Variants of a nanobody against the PgbA N-terminal domain-containing protein

The target was a plasminogen-binding protein PgbA N-terminal domain-containing protein from a hydrothermal vent metagenome; the sequence used may be one domain of it. The binder was a nanobody of 117 residues. Structures and outcomes alike were computed, and none has been checked by experiment. Each design was compared with the parent sequence, meaning the best predicted binder up to that point, and replaced it only if predicted to bind better. Residues are numbered sequentially along each chain.

Target sequence: MRNILFISLLSYFFTSSLMAGFYPSSQTSEVKSFNGNKITLTKPFSHKGMSGIVIHNFGSELQGISNYIIYEGGHNAITVGFEPIVHQELPAVKPKVRVKDKIIGGYLYNNILLLAPDADTYKKITSSAQKNWIHPDLYAMFLSKIGNQIPTKFNLLKFASEYQVGLIYIVEKGKGVLYDPISARYISSTKLSGLPSKGQFPFYMRLGKIDSGWFSRDAKGTYYNTVGNLR

Starting nanobody: EVQLVESGGGLVQTGGSLRLSCTASGSISSFSLMGWYRQVPGTQYELVAGILSDGSTSYEDSVKGRFTISRDNAKNTLYLQMNSLKPEDTGMYYCAGHKLFQSEMSWGQGTQVTVSS

A model of the two together, with the target as the first chain:
């Protein structure tokens, strides 16, 4: 009984204060072999569905991103047909993948957009972990710019590409989940308590609504249905 | 750290105009989002007008057609032109900016706008 109470208290603090197992780190591997769009890694990554980049060495100290990959578990990854996120330090190029090319999984995973139902939930989550939190006001302004009013997998991918976002933290009923907008995979989850039954549509932001253009009708919905429909 | 200082608030009659200025201690081109936020006492902050780094803007419905956000990168200054002011526009107005890879927005100290009947 003495250790059960300690474990329960630690588990409670772990879900609110220490989310280290929930957040994957940036991880390095190499191309061991490849066949078409399939890559065998020298080392596995920690979370199935993680996206990563293949870094190609052109010789003479030149390097560039050749491909995005999605980690499929074990030593397996696949290349994706998307162009890599534009990156000032590493030019995006399209050479074939080579054996011994470096692979970085989760290279932007410190940059996180949080979709939360209200201001209190936003504050609680962002204070519980030191990350580069992208404020939802920026995402709302981006949605307005592109004529959208609600989150979609497509506009999350475009947002991530524009603003170098690696993960979307999404508050669902009873839990938080990490969504990788490149792979379109949910890669991690954690239980959350004290969540409101309702939230701001389409998500917590300091805008009254997202204005998506001259002739657009106002979208309607609820927070939890909106983020649930991303699945 | 870039500091933001607002000016141009004051008392004005209904139907009047004010121009708010926000001067930055450094380059404003490094902000991914800048905006004017408003707080009426006892309420949450509200983004009244926002501008992205590419010049795209958005406005709160109650101010559309009356307020215009603009910036001058050479002067490191953000502006809010407020026309056809109403008593409902009364509040504390804050300049704020979001830089990528920073957890917190940069905030000014605010300038009071009061619109009398």
């Amino acid at each position: 009984m003495r250790n059960i109470l300690f474990i329960s208290l630690l588990s409670y603090f772990f879900t609110s204060s220490l989310m280290a197992g929930f957040y994957p780190s940036s991880q390095t591997s190499e191309v061991k072999s490849f066949n078409g769009n399939k890559i065998t890694l020298t080392k596995p990554f920690s979370h199935k569905g993680m996206s990563g980049i293949v870094i190609h060495n052109f010789g003479s100290e030149l390097q560039g991103i050749s491909n995005y990959i999605i980690y499929e578990g074990g030593h397996n990854a696949i290349t994706v047909g998307f162009e890599p996120i534009v990156h000032q330090e590493l030019p995006a190029v399209k050479p074939k993948v080579r054996v011994k090319d470096k692979i970085i999984g989760g290279y932007l995973y410190n940059n996180i957009l949080l979709l939360a139902p209200d201001a209190d939930t936003y504050k609680k989550i962002t204070s519980s972990a030191q990350k580069n939190w992208i404020h939802p006001d920026l995402y709302a302004m981006f949605l307005s710019k592109i004529g959208n009013q609600i989150p979609t997998k497509f506009n999350l991918l475009k947002f991530a590409s524009e603003y170098q976002v690696g993960l979307i933290y999404i508050v669902e009923k009873g839990k938080g989940v990490l969504y990788d907008p490149i792979s379109a995979r949910y890669i991690s989850s954690t239980k959350l308590s004290g969540l409101p039954s309702k939230g701001q549509f389409p998500f917590y932001m300091r805008l009254g609504k997202i204005d998506s253009g001259w002739f657009s009708r106002d979208a309607k919905g609820t927070y939890y249905n909106t983020v649930g429909n991303l699945r | 750290e870039v500091q933001l200082v607002e000016s141009g608030g004051g008392l004005v009659q209904t139907g009047g105009s004010l121009r708010l200025s926000c001067t930055a201690s450094g380059s404003i081109s490094s902000f991914s989002l800048m905006g004017w936020y408003r707080q009426v006492p006892g309420t949450q902050y509200e983004l009244v007008a926002g501008i992205l780094s590419d010049g795209s803007t958005s406005y709160e419905d109650s101010v559309k057609g009356r307020f215009t956000i603009s910036r001058d990168n050479a002067k490191n200054t953000l502006y809010l032109q407020m026309n056809s002011l109403k008593p409902e526009d009364t509040g504390m107005y804050y300049c704020a900016g979001h830089k990528l890879f920073q957890s917190e927005m940069s905030w000014g100290q605010g300038t009071q706008v009061t619109v009398s009947s």

In the starting model, the nanobody sat against a target helix containing D137, L138, M141 and K145, and against the loops on either side. From the binder, L33 in CDR1 rested on D137, L138 and M141, while L52 in CDR2 covered M141 and the K145 side chain. D54 formed a salt bridge with K145. Framework residues also took part: Y37 hydrogen-bonded to D137, L47 paired backbone to backbone with R206, and D61 and K64 formed salt bridges with K209 and D211. In CDR3, L100 lay on Y163, F101 touched N111 and Q164, and S103 hydrogen-bonded to the backbone of K131.

The first design carried the mutation H98Y. H98, in CDR3, made only marginal contact with the target loop residues W133, I134 and H135. The predicted verdict on H98Y was improved binding, and it became the parent sequence. Y98 hydrogen-bonded to the backbone of W133 and H135 and lay against I134, H135 and L138. M105 also gained contacts with H135 and D137, while S103 lost its hydrogen bond to K131. The larger aromatic side chain probably filled this site better.

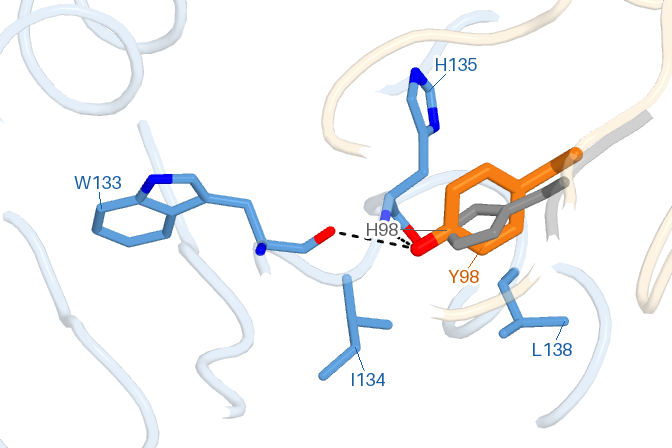
Close-up of H98Y beside target residues W133, I134, H135 and L138, with the old side chain in gray, the new one in orange and the target's residues in blue. These views use one predicted model apiece and draw its polar contacts as dashes; the text counts only contacts that most of the models share.

The next design combined L52E with L100I. L52 covered M141 and K145, and L100 lay on Y163. The computed call for the pair was that binding was sharply down, so the parent sequence stood. The model gave no reliable placement for the complex, and new contacts could not be read. An acid in place of a greasy residue over M141 is a plausible cause, but the two mutations were not separated.

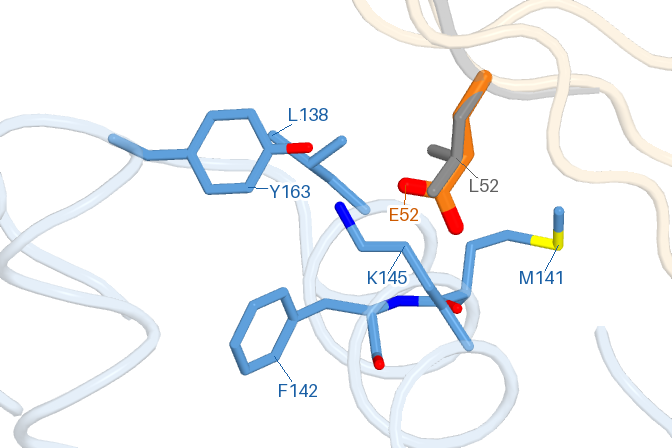
Close-up of L52E, laid onto the parent's pose, with target residues L138, M141, F142, K145 and Y163.

M105R changed a CDR3 residue that touched H135 and D137 of the target. The variant was modelled as strongly destabilizing for binding, and the parent sequence was kept. Its position on the target was too uncertain to interpret. A likely reason is that a charged side chain replaced an uncharged, greasy one.

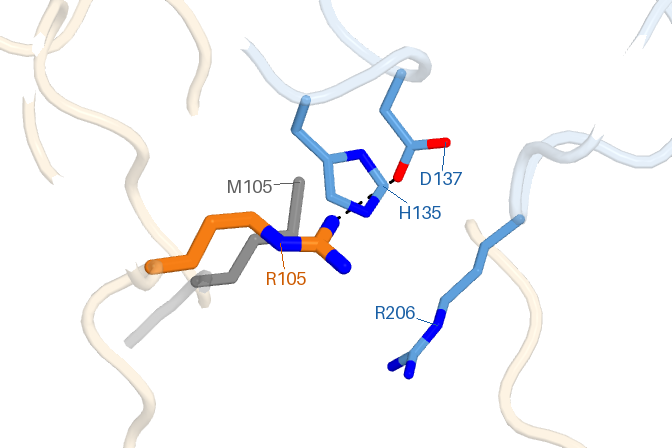
Close-up of M105R with target residues H135, D137 and R206.

The same position changed again in a design with S56Q and M105D. S56, in CDR2, lay against K145, and M105 touched H135 and D137. The predicted verdict on the pair was reduced binding, and the parent sequence was retained. Q56 still met K145, and D105 formed a salt bridge with R206. That new bridge evidently did not offset the cost elsewhere, although the share of each mutation is unknown.

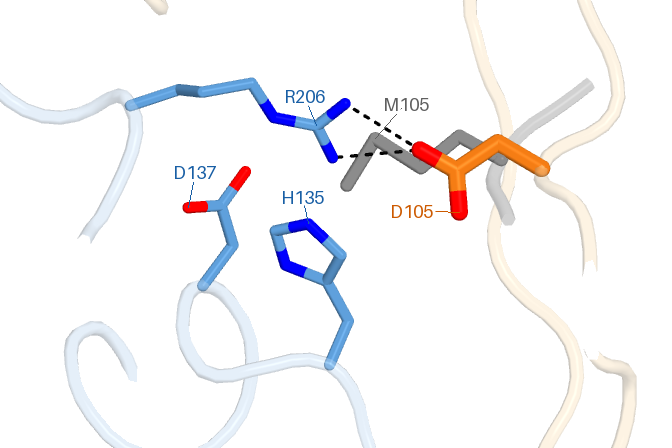
Close-up of M105D with target residues H135, D137 and R206.

Three mutations followed together: L33I, S58I and Y98L. L33 rested on D137, L138 and M141; S58 touched M141; and Y98 held the W133 to H135 loop and L138. The computed call was that binding was far down, and the parent sequence did not change. No dependable arrangement emerged from the model. With three contact residues altered at once, the loss cannot be assigned to any one of them.

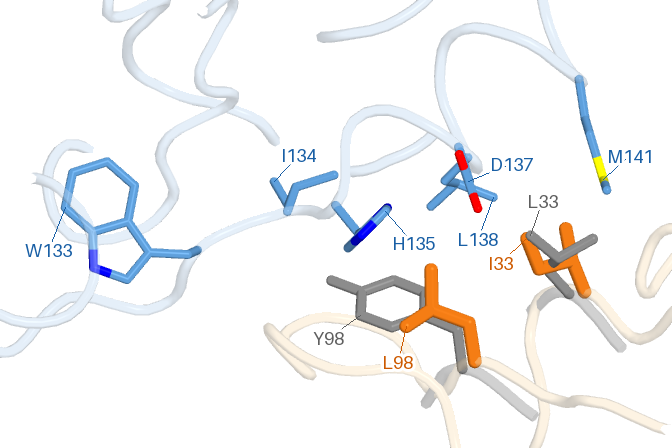
Close-up of L33I and Y98L with target residues W133, I134, H135, D137, L138 and M141.

S32A was tried alone. S32, in CDR1, lay against L138. The variant was modelled as roughly neutral for binding, so the parent sequence stayed in place. A32 kept the contact with L138, while M105 lost its contact with D137. The serine hydroxyl had made no hydrogen bond to the target, which may be why its removal cost little.

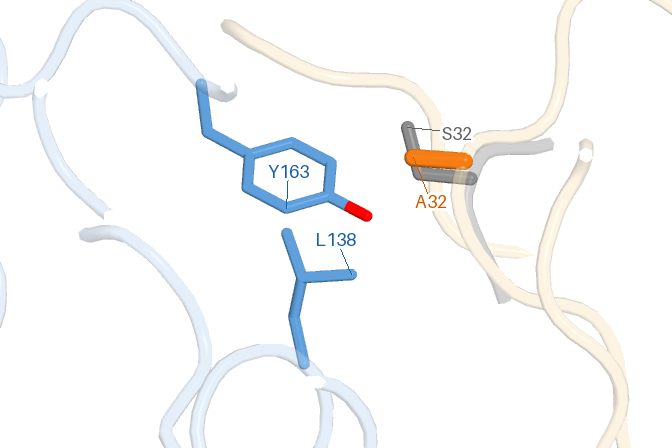
Close-up of S32A with target residues L138 and Y163.

D54G removed the CDR2 acid that formed a salt bridge with K145. The predicted verdict on D54G was reduced binding, and the parent sequence was retained. G54 made no lasting contact with the target. As the only mutation in this design, it suggests that the negative charge facing K145 was useful.

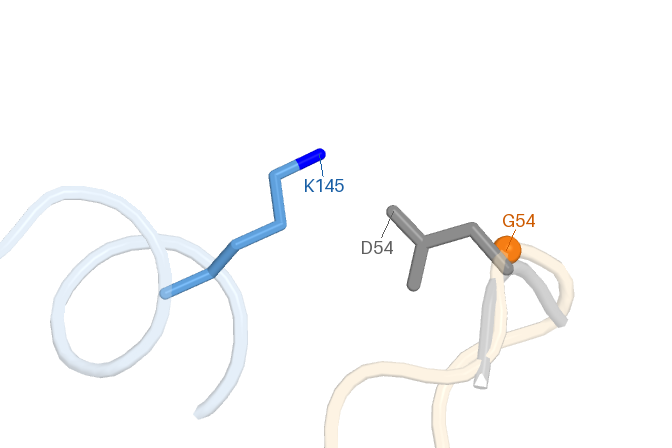
Close-up of D54G with target residue K145.

Another design joined S56D, S58I and S103M. S56 lay against K145, S58 against M141, and S103 against W133. The computed call for the trio was that binding was far down, leaving the parent sequence unchanged. The contacts were again unresolved. An acid near K145 might have been expected to help, but any such benefit did not rescue the combination. The bulk of isoleucine at position 58 is one possible problem, not an isolated one.

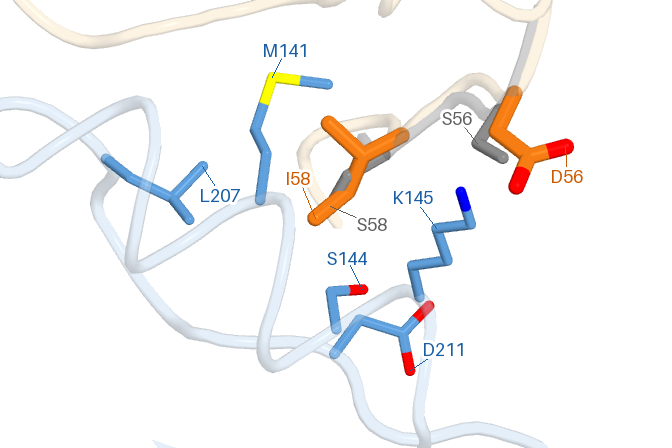
Close-up of S58I and S56D with target residues M141, S144, K145, L207 and D211.

G50M altered a CDR2 glycine that sat close to M141 with only marginal contact. The variant was modelled as strongly destabilizing for binding and was not carried forward. Its arrangement on the target could not be trusted in detail. The probable reason is size: a long side chain was placed where the parent had none.

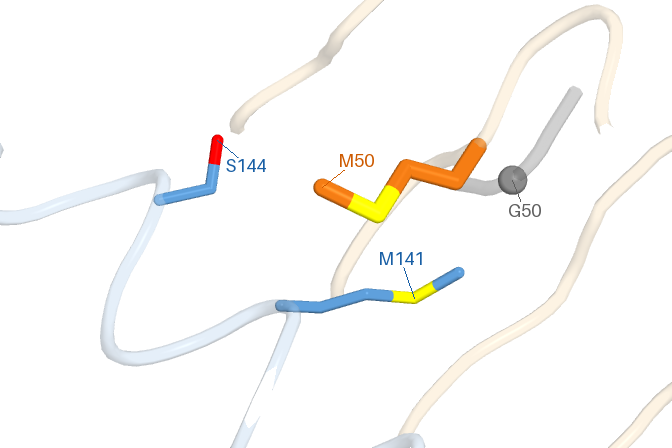
Close-up of G50M with target residues M141 and S144.

Y98W and F101I were then combined. Y98 hydrogen-bonded to the backbone of W133 and H135 and lay on I134, H135 and L138; F101 touched N111, N132 and I134. The predicted verdict on the pair was greatly reduced binding, and the parent sequence remained. W98 kept its contacts with I134, H135 and L138 but lost both hydrogen bonds, and I101 retained only a marginal contact with N132. L33 also lost M141, and M105 lost D137, while L47 gained R206 and E60 a hydrogen bond to the backbone of G208. The smaller isoleucine probably covered less of the target, though tryptophan may have contributed to the loss.

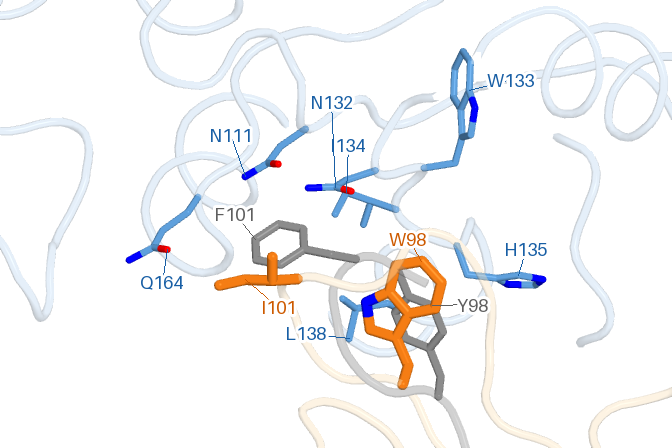
Close-up of Y98W and F101I with target residues N111, N132, W133, I134, H135, L138 and Q164.

The following design held D54S, Y98E and F101W. D54 formed the salt bridge with K145, Y98 held the W133 to H135 loop and L138, and F101 touched N111, N132 and I134. The computed call was that binding was far down, and the parent sequence was kept. The nanobody shifted on the target. E98 formed a salt bridge with K158, and W101 lay among I53, Y107, L108, S161 and Q164, with a hydrogen bond from its backbone to S161. S54 was left with only slight contacts, and L33, L52 and M105 each lost one. The new contacts apparently did not repay those given up, but no single mutation can be blamed.

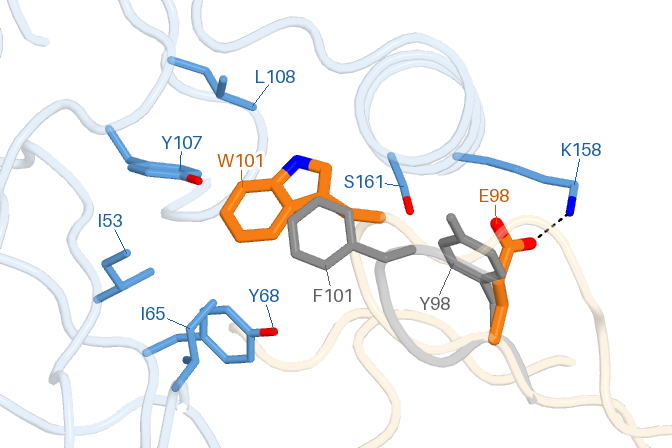
Close-up of F101W and Y98E, with the parent binder laid onto the new pose, and target residues I53, I65, Y68, Y107, L108, K158 and S161.

S58A and K99I came next. S58 touched M141, whereas K99, in CDR3, had no lasting contact with the target. The pair was modelled as stabilizing for binding and became the new parent sequence. A58 still met M141, and I99 remained without a steady contact. L47 gained R206, but S32 lost L138, and Y98 lost its contact and hydrogen bond with H135. These contacts do not explain the gain, nor do they show which mutation produced it.

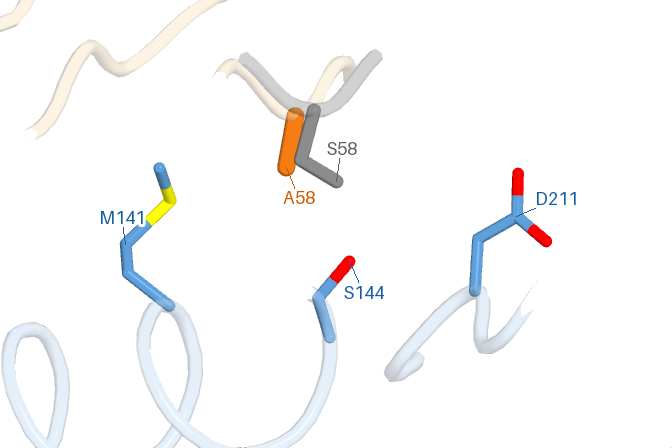
Close-up of S58A with target residues M141, S144 and D211.

L52Y was paired with D54G. L52 covered M141 and K145, and D54 bridged to K145 while also lying near the like-charged E162. The predicted verdict on the pair was greatly reduced binding, and the parent sequence stood. The model offered no trustworthy set of contacts. D54G alone had given a smaller predicted loss in an earlier parent, so the larger tyrosine at position 52 probably added to the damage.

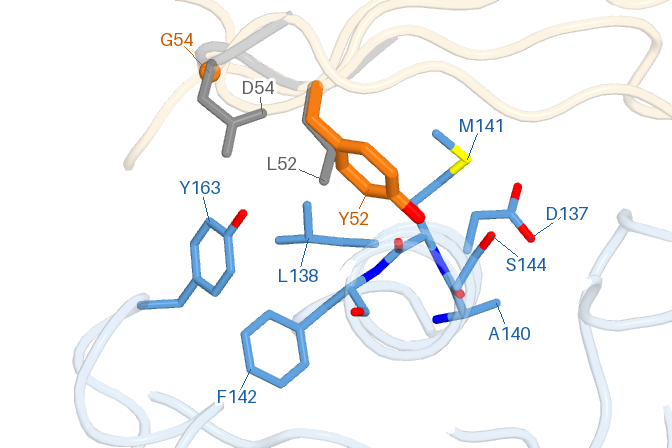
Close-up of L52Y and D54G, laid onto the parent's pose, with target residues D137, L138, A140, M141, F142, S144 and Y163.

L100E changed the CDR3 leucine that lay on Y163. The computed call for L100E was that binding was far down, and it was not carried forward. E100 still touched Y163, S32 regained L138 and Y98 regained H135, so a lost contact does not account for the result. The likely reason is that a charged side chain suited this position poorly.

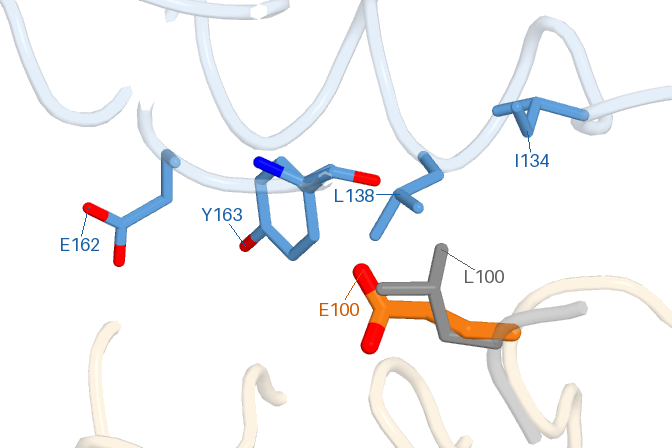
Close-up of L100E with target residues I134, L138, E162 and Y163.

S32G, G50D and Q102R were introduced together. All three parent residues made only marginal contacts: S32 with L138 and Y163, G50 with M141, and Q102, in CDR3, with W133. The design was modelled as strongly destabilizing for binding, and the parent sequence was kept. No firm interface could be read. G50D put a charged side chain where G50M had already been costly, which makes it a reasonable suspect, but it was not tested alone.

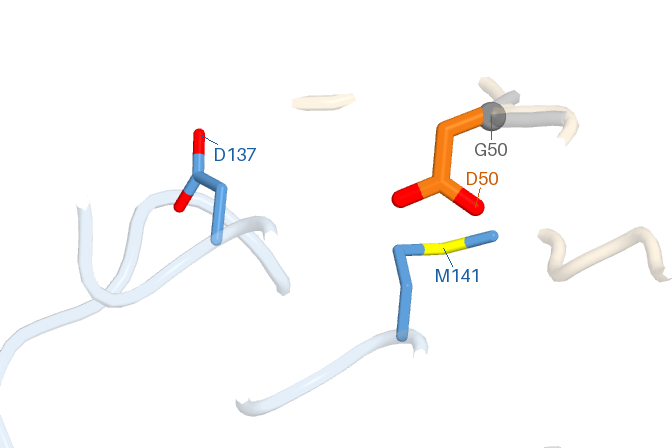
Close-up of G50D, laid onto the parent's pose, with target residues D137 and M141.

Another design combined S32A, Y98F and F101R. S32 had marginal contact with L138 and Y163, Y98 hydrogen-bonded to the backbone of W133 and lay on L138, and F101 touched N111 and Q164. The predicted verdict on the trio was improved binding, and it became the parent sequence. A32 settled on L138, and F98 on I134, H135 and L138. R101 hydrogen-bonded to N111 and to the backbone of Y163, and also touched N132. S103 gained contact with W133 and a hydrogen bond to its backbone, and M105 regained H135. Arginine's length and polarity probably suited the polar surroundings of N111, although the three mutations were not separated.

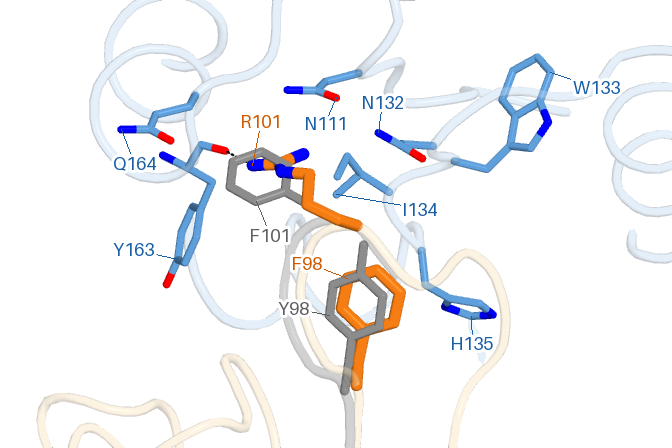
Close-up of F101R and Y98F with target residues N111, N132, W133, I134, H135, Y163 and Q164.

This last design was the best overall, with predicted binding far better than that of the starting nanobody. It differed from the start by S32A, H98F, S58A, K99I and F101R.

Final nanobody: EVQLVESGGGLVQTGGSLRLSCTASGSISSFALMGWYRQVPGTQYELVAGILSDGSTAYEDSVKGRFTISRDNAKNTLYLQMNSLKPEDTGMYYCAGFILRQSEMSWGQGTQVTVSS

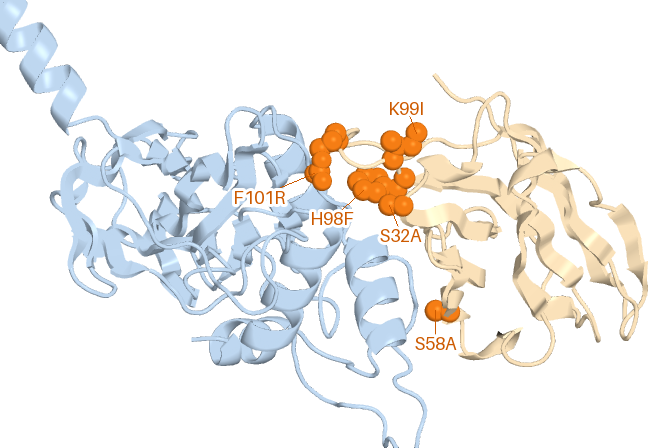
The whole final complex, with the target in pale blue, the binder in pale orange and the side chains that differ from the start shown as orange spheres.

Taken together, the predictions favor a binder that lays a greasy surface over L138 and M141 of the target helix and surrounds it with well-placed polar contacts. L33 and L52 supplied much of that surface in the final model. Both designs that changed L52, to glutamate or tyrosine, were predicted to be much weaker, though each carried a second mutation. Position 50 is best left as glycine: methionine alone was costly, and aspartate failed in company. Position 58 appears to favor a small residue, since alanine appeared in an improved design and isoleucine in two poor ones, always with other changes.

At position 54, an acid facing K145 is favored, as the loss with D54G alone indicates. Position 100 calls for an uncharged, greasy side chain against Y163; glutamate was costly even with that contact kept. Methionine is the safest choice at position 105, where arginine alone was harmful and aspartate accompanied a loss despite its salt bridge to R206.

Position 98 favors tyrosine or phenylalanine against the I134 to L138 stretch. Tyrosine was supported on its own, phenylalanine only in combination, while tryptophan, leucine and glutamate all appeared in weaker designs. The success of the phenylalanine design suggests that the tyrosine's hydrogen bonds were not essential. At position 101, arginine is the most promising choice beside N111 and Y163, with isoleucine and tryptophan both found in poor combinations. Position 32 tolerates alanine. The framework contacts of Y37, L47, D61 and K64 persisted in the final model, but they were never mutated, so their importance remains an inference. What the predictions most clearly advise against is bulk at position 50 and charge at positions 100 and 105.